Researcher: The target is a LysR family transcriptional regulator from Hyphomicrobiales, possibly one domain of it, and the binder is a nanobody. Each chain is numbered straight through from its first residue.
Target sequence: MLIHDLQHFIVLARERNFIRAAEACNVTKAVVETSICDLEKYLEAPLISTRSSPVTLTARGEKALLWARKIIDEYEMMQAELSRTRRQ
Starting nanobody, the first parent sequence: QVQLQESGGGLVQPGGSLRLSCAASGSVVSIADVGWYRQAPGKQREPVAISPLNGPPKYAEPVKGRFTISRDNAQNKVYLQMNSLKPEDTAVYYCWLYRRLLFEESWGQGTQVTVSS

Predicted complex (target, then binder):
Amino acid sequence: MLIHDLQHFIVLARERNFIRAAEACNVTKAVVETSICDLEKYLEAPLISTRSSPVTLTARGEKALLWARKIIDEYEMMQAELSRTRRQ
Amino acid sequence: QVQLQESGGGLVQPGGSLRLSCAASGSVVSIADVGWYRQAPGKQREPVAISPLNGPPKYAEPVKGRFTISRDNAQNKVYLQMNSLKPEDTAVYYCWLYRRLLFEESWGQGTQVTVSS
């Protein structure tokens, strides 16, 4: 799911380490690697420059990170608004 | 990374009141779980009041009825109103913020609250 791929990408960029990112997200390293691969395919762009620790981003990866943060912020805002109105 | 800055701590007599404030960087209070923790000398940091994004606030038993957490989403701030303060409430109080989708926990540097005669 694209939202999960964006989450994993943001966390990877923060942790700069695939293992720490996986631990933070409560998933396996393989799941994070798959998410990044799927995201690069979807965007038709390489996002990761150095895969060993510390992980670094390509220039397009840095731009994608900025947009990924905006998308996640709006998604959380939507969830927060619906939760407030859904209270029964 | 969200930066959190507390204010409003100080020295107060038993039975007094204080209002703690926490300013967050960015516009994230509306989309986060927020709270206050405290750490007394020689003790572990413990939760005091937690306002989850979804649901009513939860309070530690010793502070129920005396403390009230609130948030101001427009000003991106979190508050703790502390009434009927007791010497046992003496601690450093920390603002806490958690972004669920980012798995990102943020802490303030703390503000000292001292309750003594």
The structures are computed, and the effect of each sequence change is inferred from how a structure prediction model rates the interface; nothing here is measured. The first step makes three changes in CDR3: R99H, L101Y and F103A. What do the old residues do?

Modeller: In the parent sequence, R99 forms a salt bridge with target D73 and E76. L101 lies against target Q7, I72, Y75 and E76, and its backbone hydrogen-bonds to Q7. F103 covers target A24 and C25, with a backbone hydrogen bond to R14. The three changes together are predicted to weaken binding, so the parent sequence stays. None of the new side chains is placed with confidence. Histidine carries much less positive charge than arginine, which may cost something beside two acids, but the step can't separate the three.

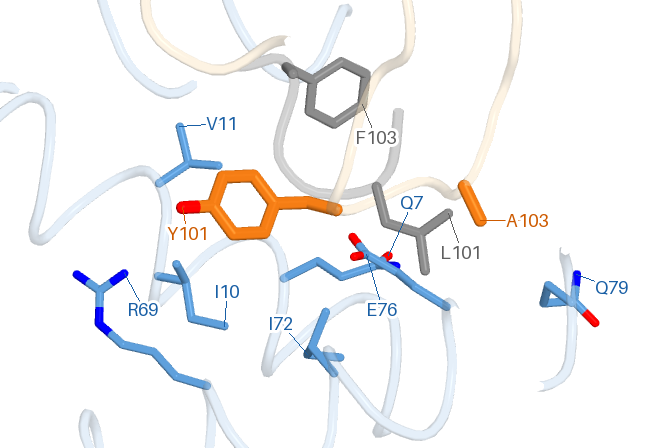
Binder changes L101Y and F103A near target Q7, I10, I72 and E76, with old side chains in gray, new ones in orange and target residues in blue. Throughout, dashed lines are the polar contacts of just the one model drawn; the text goes by what most predictions agree on, which may be fewer bonds.

Researcher: Next is a single change, L102V, also in CDR3. What is L102 doing, and does valine do it as well?

Modeller: L102 sits against target I10 and I72, two greasy side chains, while its backbone hydrogen-bonds to target R14. With valine there, predicted affinity falls, and the parent sequence is kept. The model gives no reliable position for V102. Valine is smaller than leucine, so it probably fills the space by I10 and I72 less well.

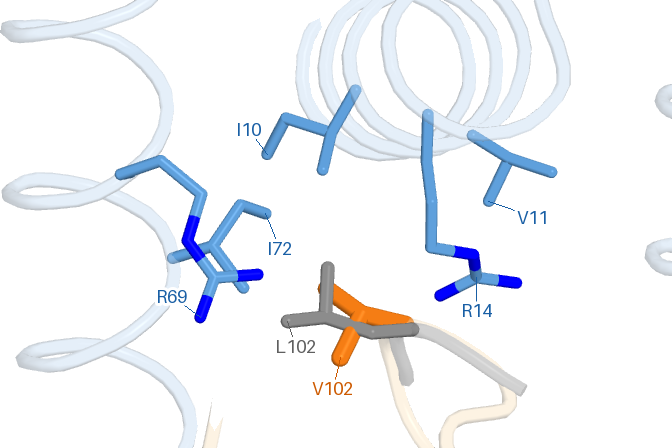
Binder change L102V beside target I10, R14 and I72.

Researcher: What about methionine at 102, paired with R100N?

Modeller: L102 has the contacts just described, and R100 only grazes target E76. This pair is predicted to destabilize the complex, so the parent sequence is unchanged. Neither N100 nor M102 settles into a trustworthy position. Methionine is greasy and roughly leucine's size, so size alone is a poor explanation. Losing the positive charge of R100 near E76 may contribute, but the two changes aren't tested apart.

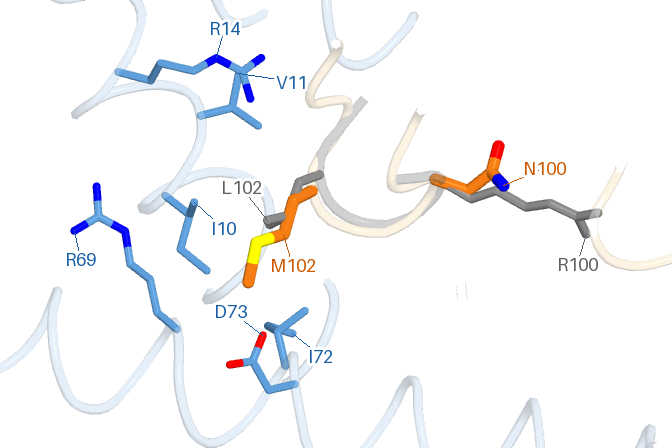
Binder changes R100N and L102M near target I10, R14, I72 and D73.

Researcher: Now CDR1, with V28Y and S30K together. Do the old residues touch the target?

Modeller: Hardly. V28 has no lasting contact, and S30 only brushes target A80 and R84. Together the changes are predicted to strengthen binding, and both are carried forward in a new parent sequence. Y28 now hydrogen-bonds to target D73 and lies against it, while K30 rests along target M77. L53, in CDR2, gives up its contact with A80. A likely reason is that tyrosine offers D73 a polar partner that valine can't, though how much each change contributes is unknown.

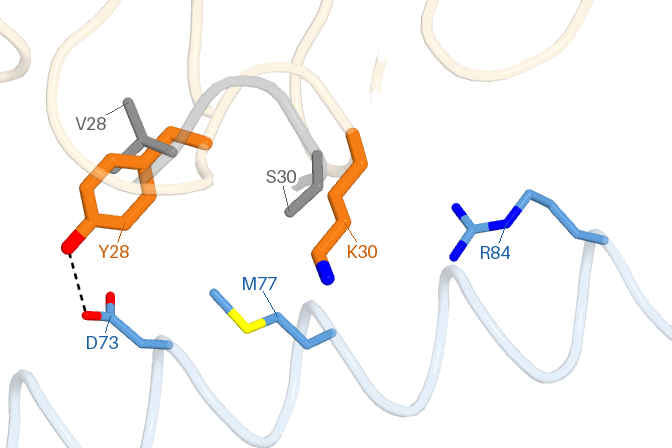
Binder changes V28Y and S30K near target D73, M77 and R84.

Researcher: From that parent sequence, the next step is N54G in CDR2 with F103P in CDR3. What is at stake?

Modeller: N54 makes only light contact with target S83 and R87. F103 still covers A24 and C25 and holds R14 through its backbone. The pair is predicted to weaken binding and isn't kept. P103 retains the R14 hydrogen bond and the A24 contact but loses C25, and G54 touches nothing steadily. The neighbor, L102, loses both its backbone bond to R14 and its packing against I72. Proline's rigid ring may disturb that stretch of chain, though N54G can't be ruled out as a contributor.

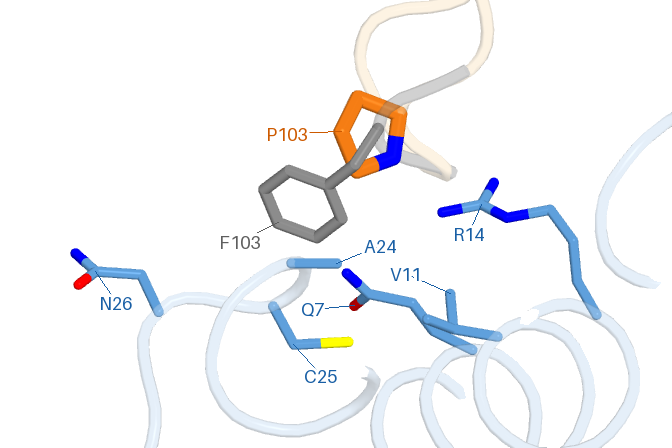
Binder change F103P near target R14, A24 and C25.

Researcher: Then S27Y in CDR1, with N54P and G55A in CDR2. Are these residues important to the interface?

Modeller: Their contacts are slight: S27 with target M77, N54 with S83 and R87, and G55 with R87. Even so, predicted affinity falls, and the parent sequence stands. No new side chain has a dependable position. With so little contact to lose, the contacts don't explain the result.

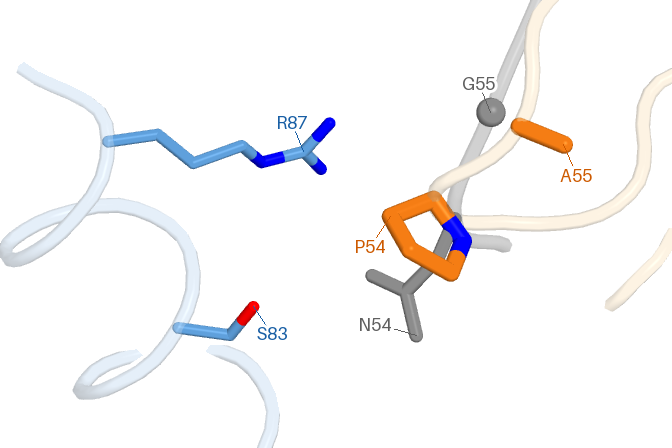
Binder changes N54P and G55A near target S83 and R87, with the variant laid onto the earlier design's pose.

Researcher: How about L53I in CDR2 with F103Y in CDR3?

Modeller: L53 only grazes target R87, and F103 has its usual place over A24 and C25. The model predicts essentially no change in binding, so the parent sequence remains. I53 picks up A80, and Y103 keeps every contact F103 had. K30 gains a backbone hydrogen bond to target R84, but the binder's own R71 now sits close to R84, positive beside positive. Those small gains and that repulsion may roughly cancel.

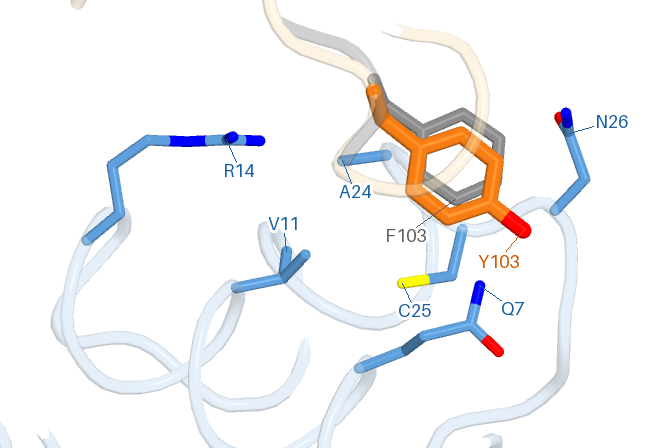
Binder change F103Y near target R14, A24 and C25.

Researcher: The next step is Y28V, N54G and F103P. Y28V restores the starting residue. What does Y28 contribute beforehand?

Modeller: It hydrogen-bonds to target D73 and packs against it. N54 and F103 have the contacts already described. The three changes are predicted to weaken binding strongly, and none is kept. The model can't place any of the new residues confidently. N54G with F103P gives a smaller predicted loss from this same parent sequence, so the extra damage probably comes from removing tyrosine's polar group from D73.

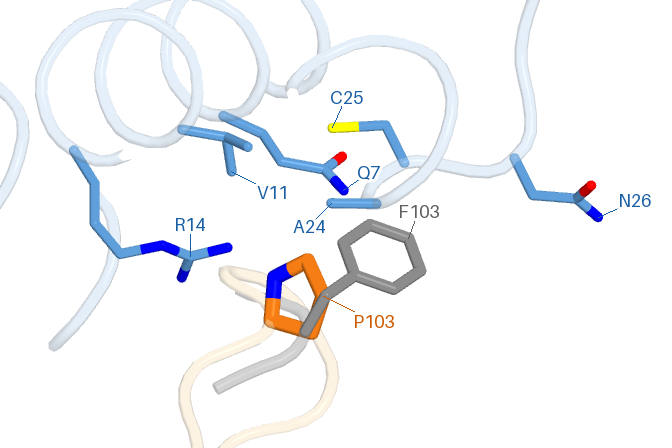
Binder change F103P near target Q7, R14, A24 and C25.

Researcher: Now K30N, N54S and E104D, spread over all three CDRs. What do K30 and E104 hold?

Modeller: K30 lies along target M77, and E104 forms a salt bridge with target R69. N54 still makes only light contact with S83 and R87. Together the changes are predicted to destabilize the complex, and the parent sequence is retained. N30 merely skims A80 and R84, S54 skims S83, and D104 sits lightly by R14 without the R69 salt bridge. Aspartate keeps the charge but is shorter, which may leave it out of reach of R69. The share owed to each change is unresolved.

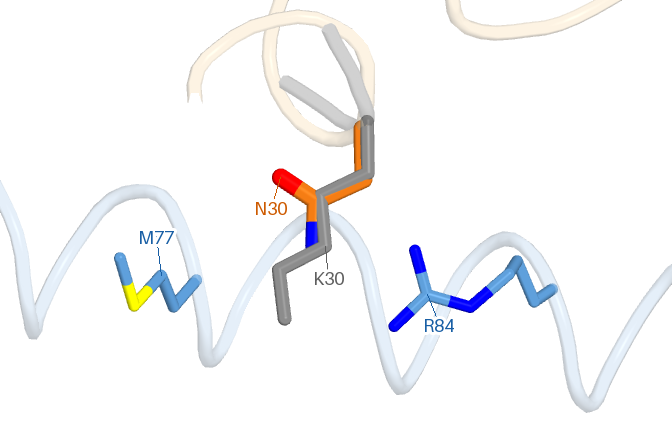
Binder change K30N near target M77 and R84.

Researcher: What does E104W do alone?

Modeller: It replaces the residue that pairs with target R69. Predicted affinity falls sharply, and the parent sequence stays. W104 has no settled position in the model. Tryptophan is bulky and uncharged, so it can't replace glutamate's salt bridge, which is the likely reason.

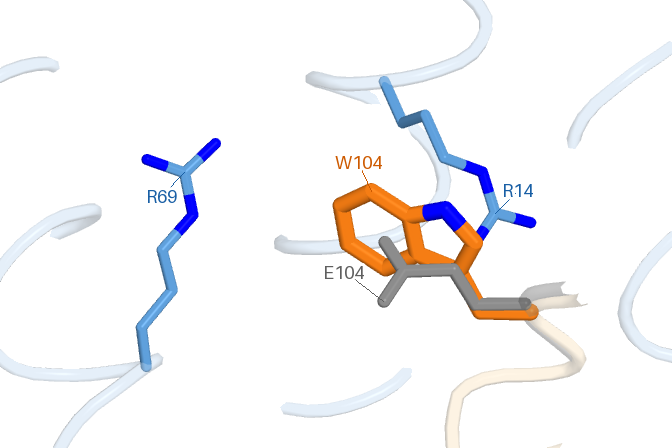
Binder change E104W near target R14 and R69.

Researcher: Next come N54H, R99M and L101S. What is there to lose?

Modeller: R99 pairs with D73 and E76, although target R69, also positive, is close by. L101 lies against I72, Y75 and E76 and has its backbone bond to Q7. N54 contributes little. This combination is predicted to weaken binding severely, so it is dropped. None of the three replacements is confidently positioned. Methionine has no charge for the two acids, and serine is small and polar where leucine was greasy. Either could matter, and the step doesn't tell them apart.

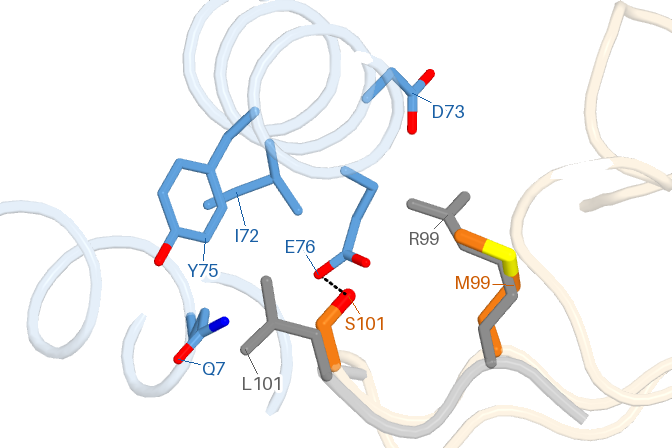
Binder changes R99M and L101S near target Q7, I72, D73, Y75 and E76.

Researcher: Then I31T in CDR1 with L101F and F103V in CDR3. Where does I31 sit?

Modeller: I31 packs against target E76 and M77. L101 and F103 keep the places described before. The three changes together are predicted to stabilize the complex, and all are carried into a new parent sequence. F101 now covers I3 and H4 as well as Q7, I72 and Y75, keeping its backbone bond to Q7. T31 adds A80 to its contacts. V103 keeps the backbone bond to R14 but gives up its packing on A24 and C25. The larger aromatic ring at 101 is a plausible source of the gain, though this step alone can't prove it.

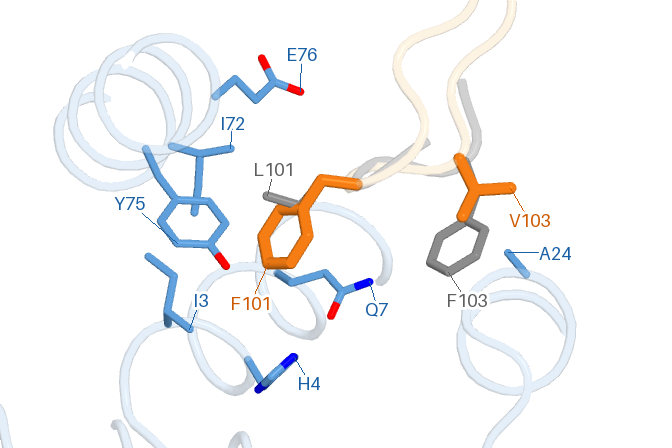
Binder changes L101F and F103V near target I3, H4, Q7, A24, I72 and Y75.

Researcher: From there, the step is T31V, P52L and F101D. What do those positions do now?

Modeller: T31 touches E76, M77 and A80, P52 in CDR2 has no steady contact, and F101 has the broad contacts just listed. The changes are predicted to weaken binding greatly, and the parent sequence holds. None of the new residues is reliably placed. Aspartate puts a negative charge where a large greasy ring sat, close to the acid E76. That is a likely cause, but not an isolated one.

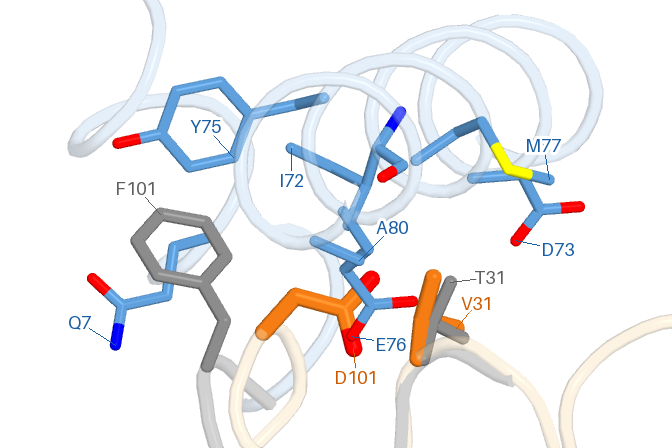
Binder changes T31V and F101D near target Q7, I72, Y75, E76 and M77, with the variant laid onto the earlier design's pose.

Researcher: What about T31I alone, returning that position to isoleucine?

Modeller: T31 is the residue touching E76, M77 and A80. With isoleucine, binding is predicted to strengthen, and I31 goes into the parent sequence. I31 packs on E76 and M77 but not A80. Elsewhere, E104 regains its salt bridge with R69, while R99 again lies near that same positive residue. Isoleucine is greasier than threonine, which probably suits M77. It also suggests that the earlier three-change gain came from L101F and F103V, not I31T.

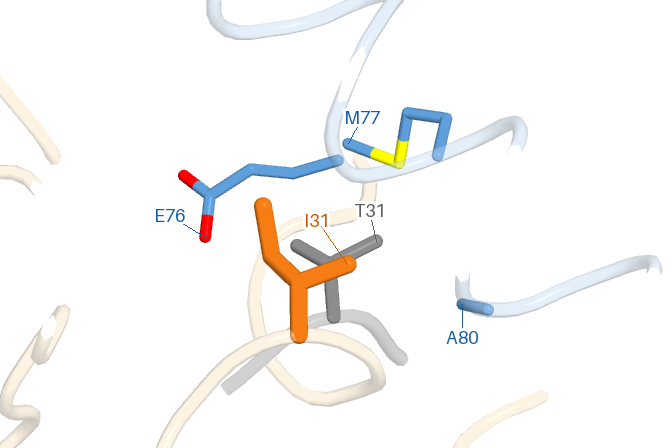
Binder change T31I near target E76, M77 and A80.

Researcher: Now V103P alone. What does V103 hold?

Modeller: Its backbone hydrogen-bonds to target R14, and its side chain lies against A24. Proline is predicted to cause a large loss of affinity, so V103 stays. The whole pose shifts: P103 packs on R14 without the hydrogen bond, Y28 lets go of D73, and K30 leaves M77. S27 reaches A80 and L102 reaches D73, apparently without making up the difference. Proline's rigidity probably doesn't suit the chain here.

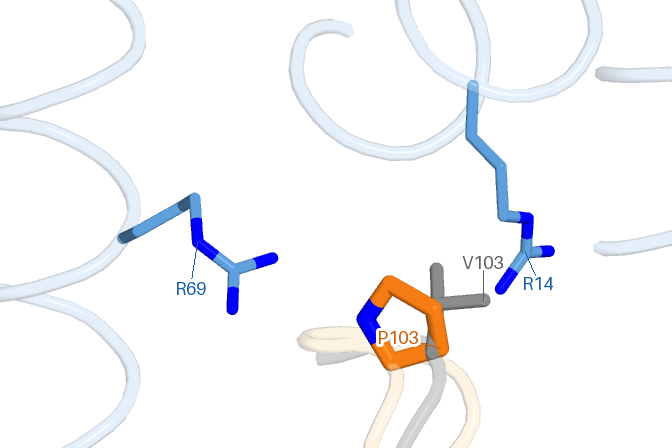
Binder change V103P near target R14 and R69, with the old binder laid onto the new pose.

Researcher: And V103P with N54G?

Modeller: N54 has no steady target contact in this parent sequence, and V103 is as before. The pair is predicted to destabilize the complex badly, and the parent sequence is kept. The pose moves here too. P103 packs on I10 and R14, L102 on D73 and K30 on S83, while Y28 loses D73 and K30 loses M77. G54 touches nothing steadily, and V103P alone already brings a large predicted loss, so proline is the likelier cause.

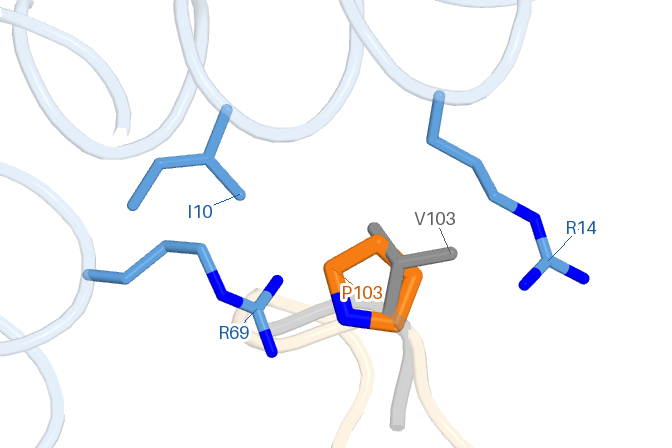
Binder change V103P near target I10, R14 and R69, with the old binder laid onto the new pose.

Researcher: Which sequence is best overall?

Modeller: The parent sequence that includes T31I. It differs from the start by V28Y, S30K, L101F and F103V, and its predicted affinity is far higher, though the model is only moderately confident in the interface.
Best sequence: QVQLQESGGGLVQPGGSLRLSCAASGSYVKIADVGWYRQAPGKQREPVAISPLNGPPKYAEPVKGRFTISRDNAQNKVYLQMNSLKPEDTAVYYCWLYRRFLVEESWGQGTQVTVSS

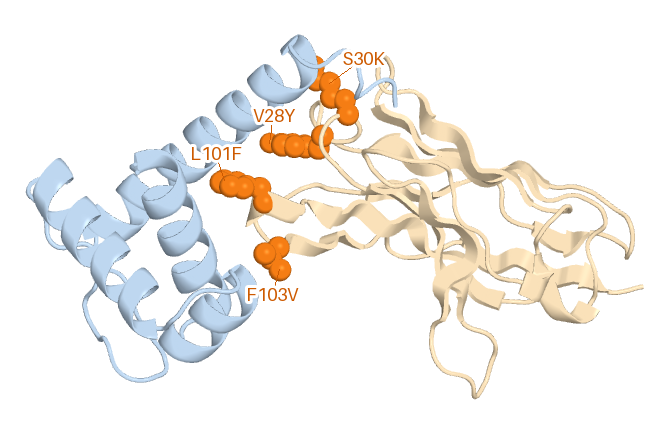
The whole final complex, with the target in pale blue, the binder in pale orange and the side chains at 28, 30, 101 and 103 as orange spheres.

Researcher: So what does this target want from a binder?

Modeller: The predictions favor a greasy center with charged and polar partners around it. At 101, they favor a large nonpolar side chain, with phenylalanine covering I3, H4, Q7, I72 and Y75. Serine and aspartate there both appear in steps with large predicted losses, though never alone. At 102, leucine fits between I10 and I72: valine alone is worse, and methionine is worse in company. At 31, isoleucine beats threonine beside M77.

Around that center, charge should match. R99 faces D73 and E76, and both steps that replace it are predicted to weaken binding, always alongside other changes. E104 answers R69, and tryptophan there is clearly unfavorable. Tyrosine at 28 suits D73, and lysine at 30 can lie along M77, though its own share of the gain is untested.

At 103, the backbone bond to R14 seems to matter more than a big side chain, since valine sits in the best design. Proline is the residue to avoid there. Position 54 offers little: its contacts are weak, and no step that changes it is predicted to help, though it is never tested alone.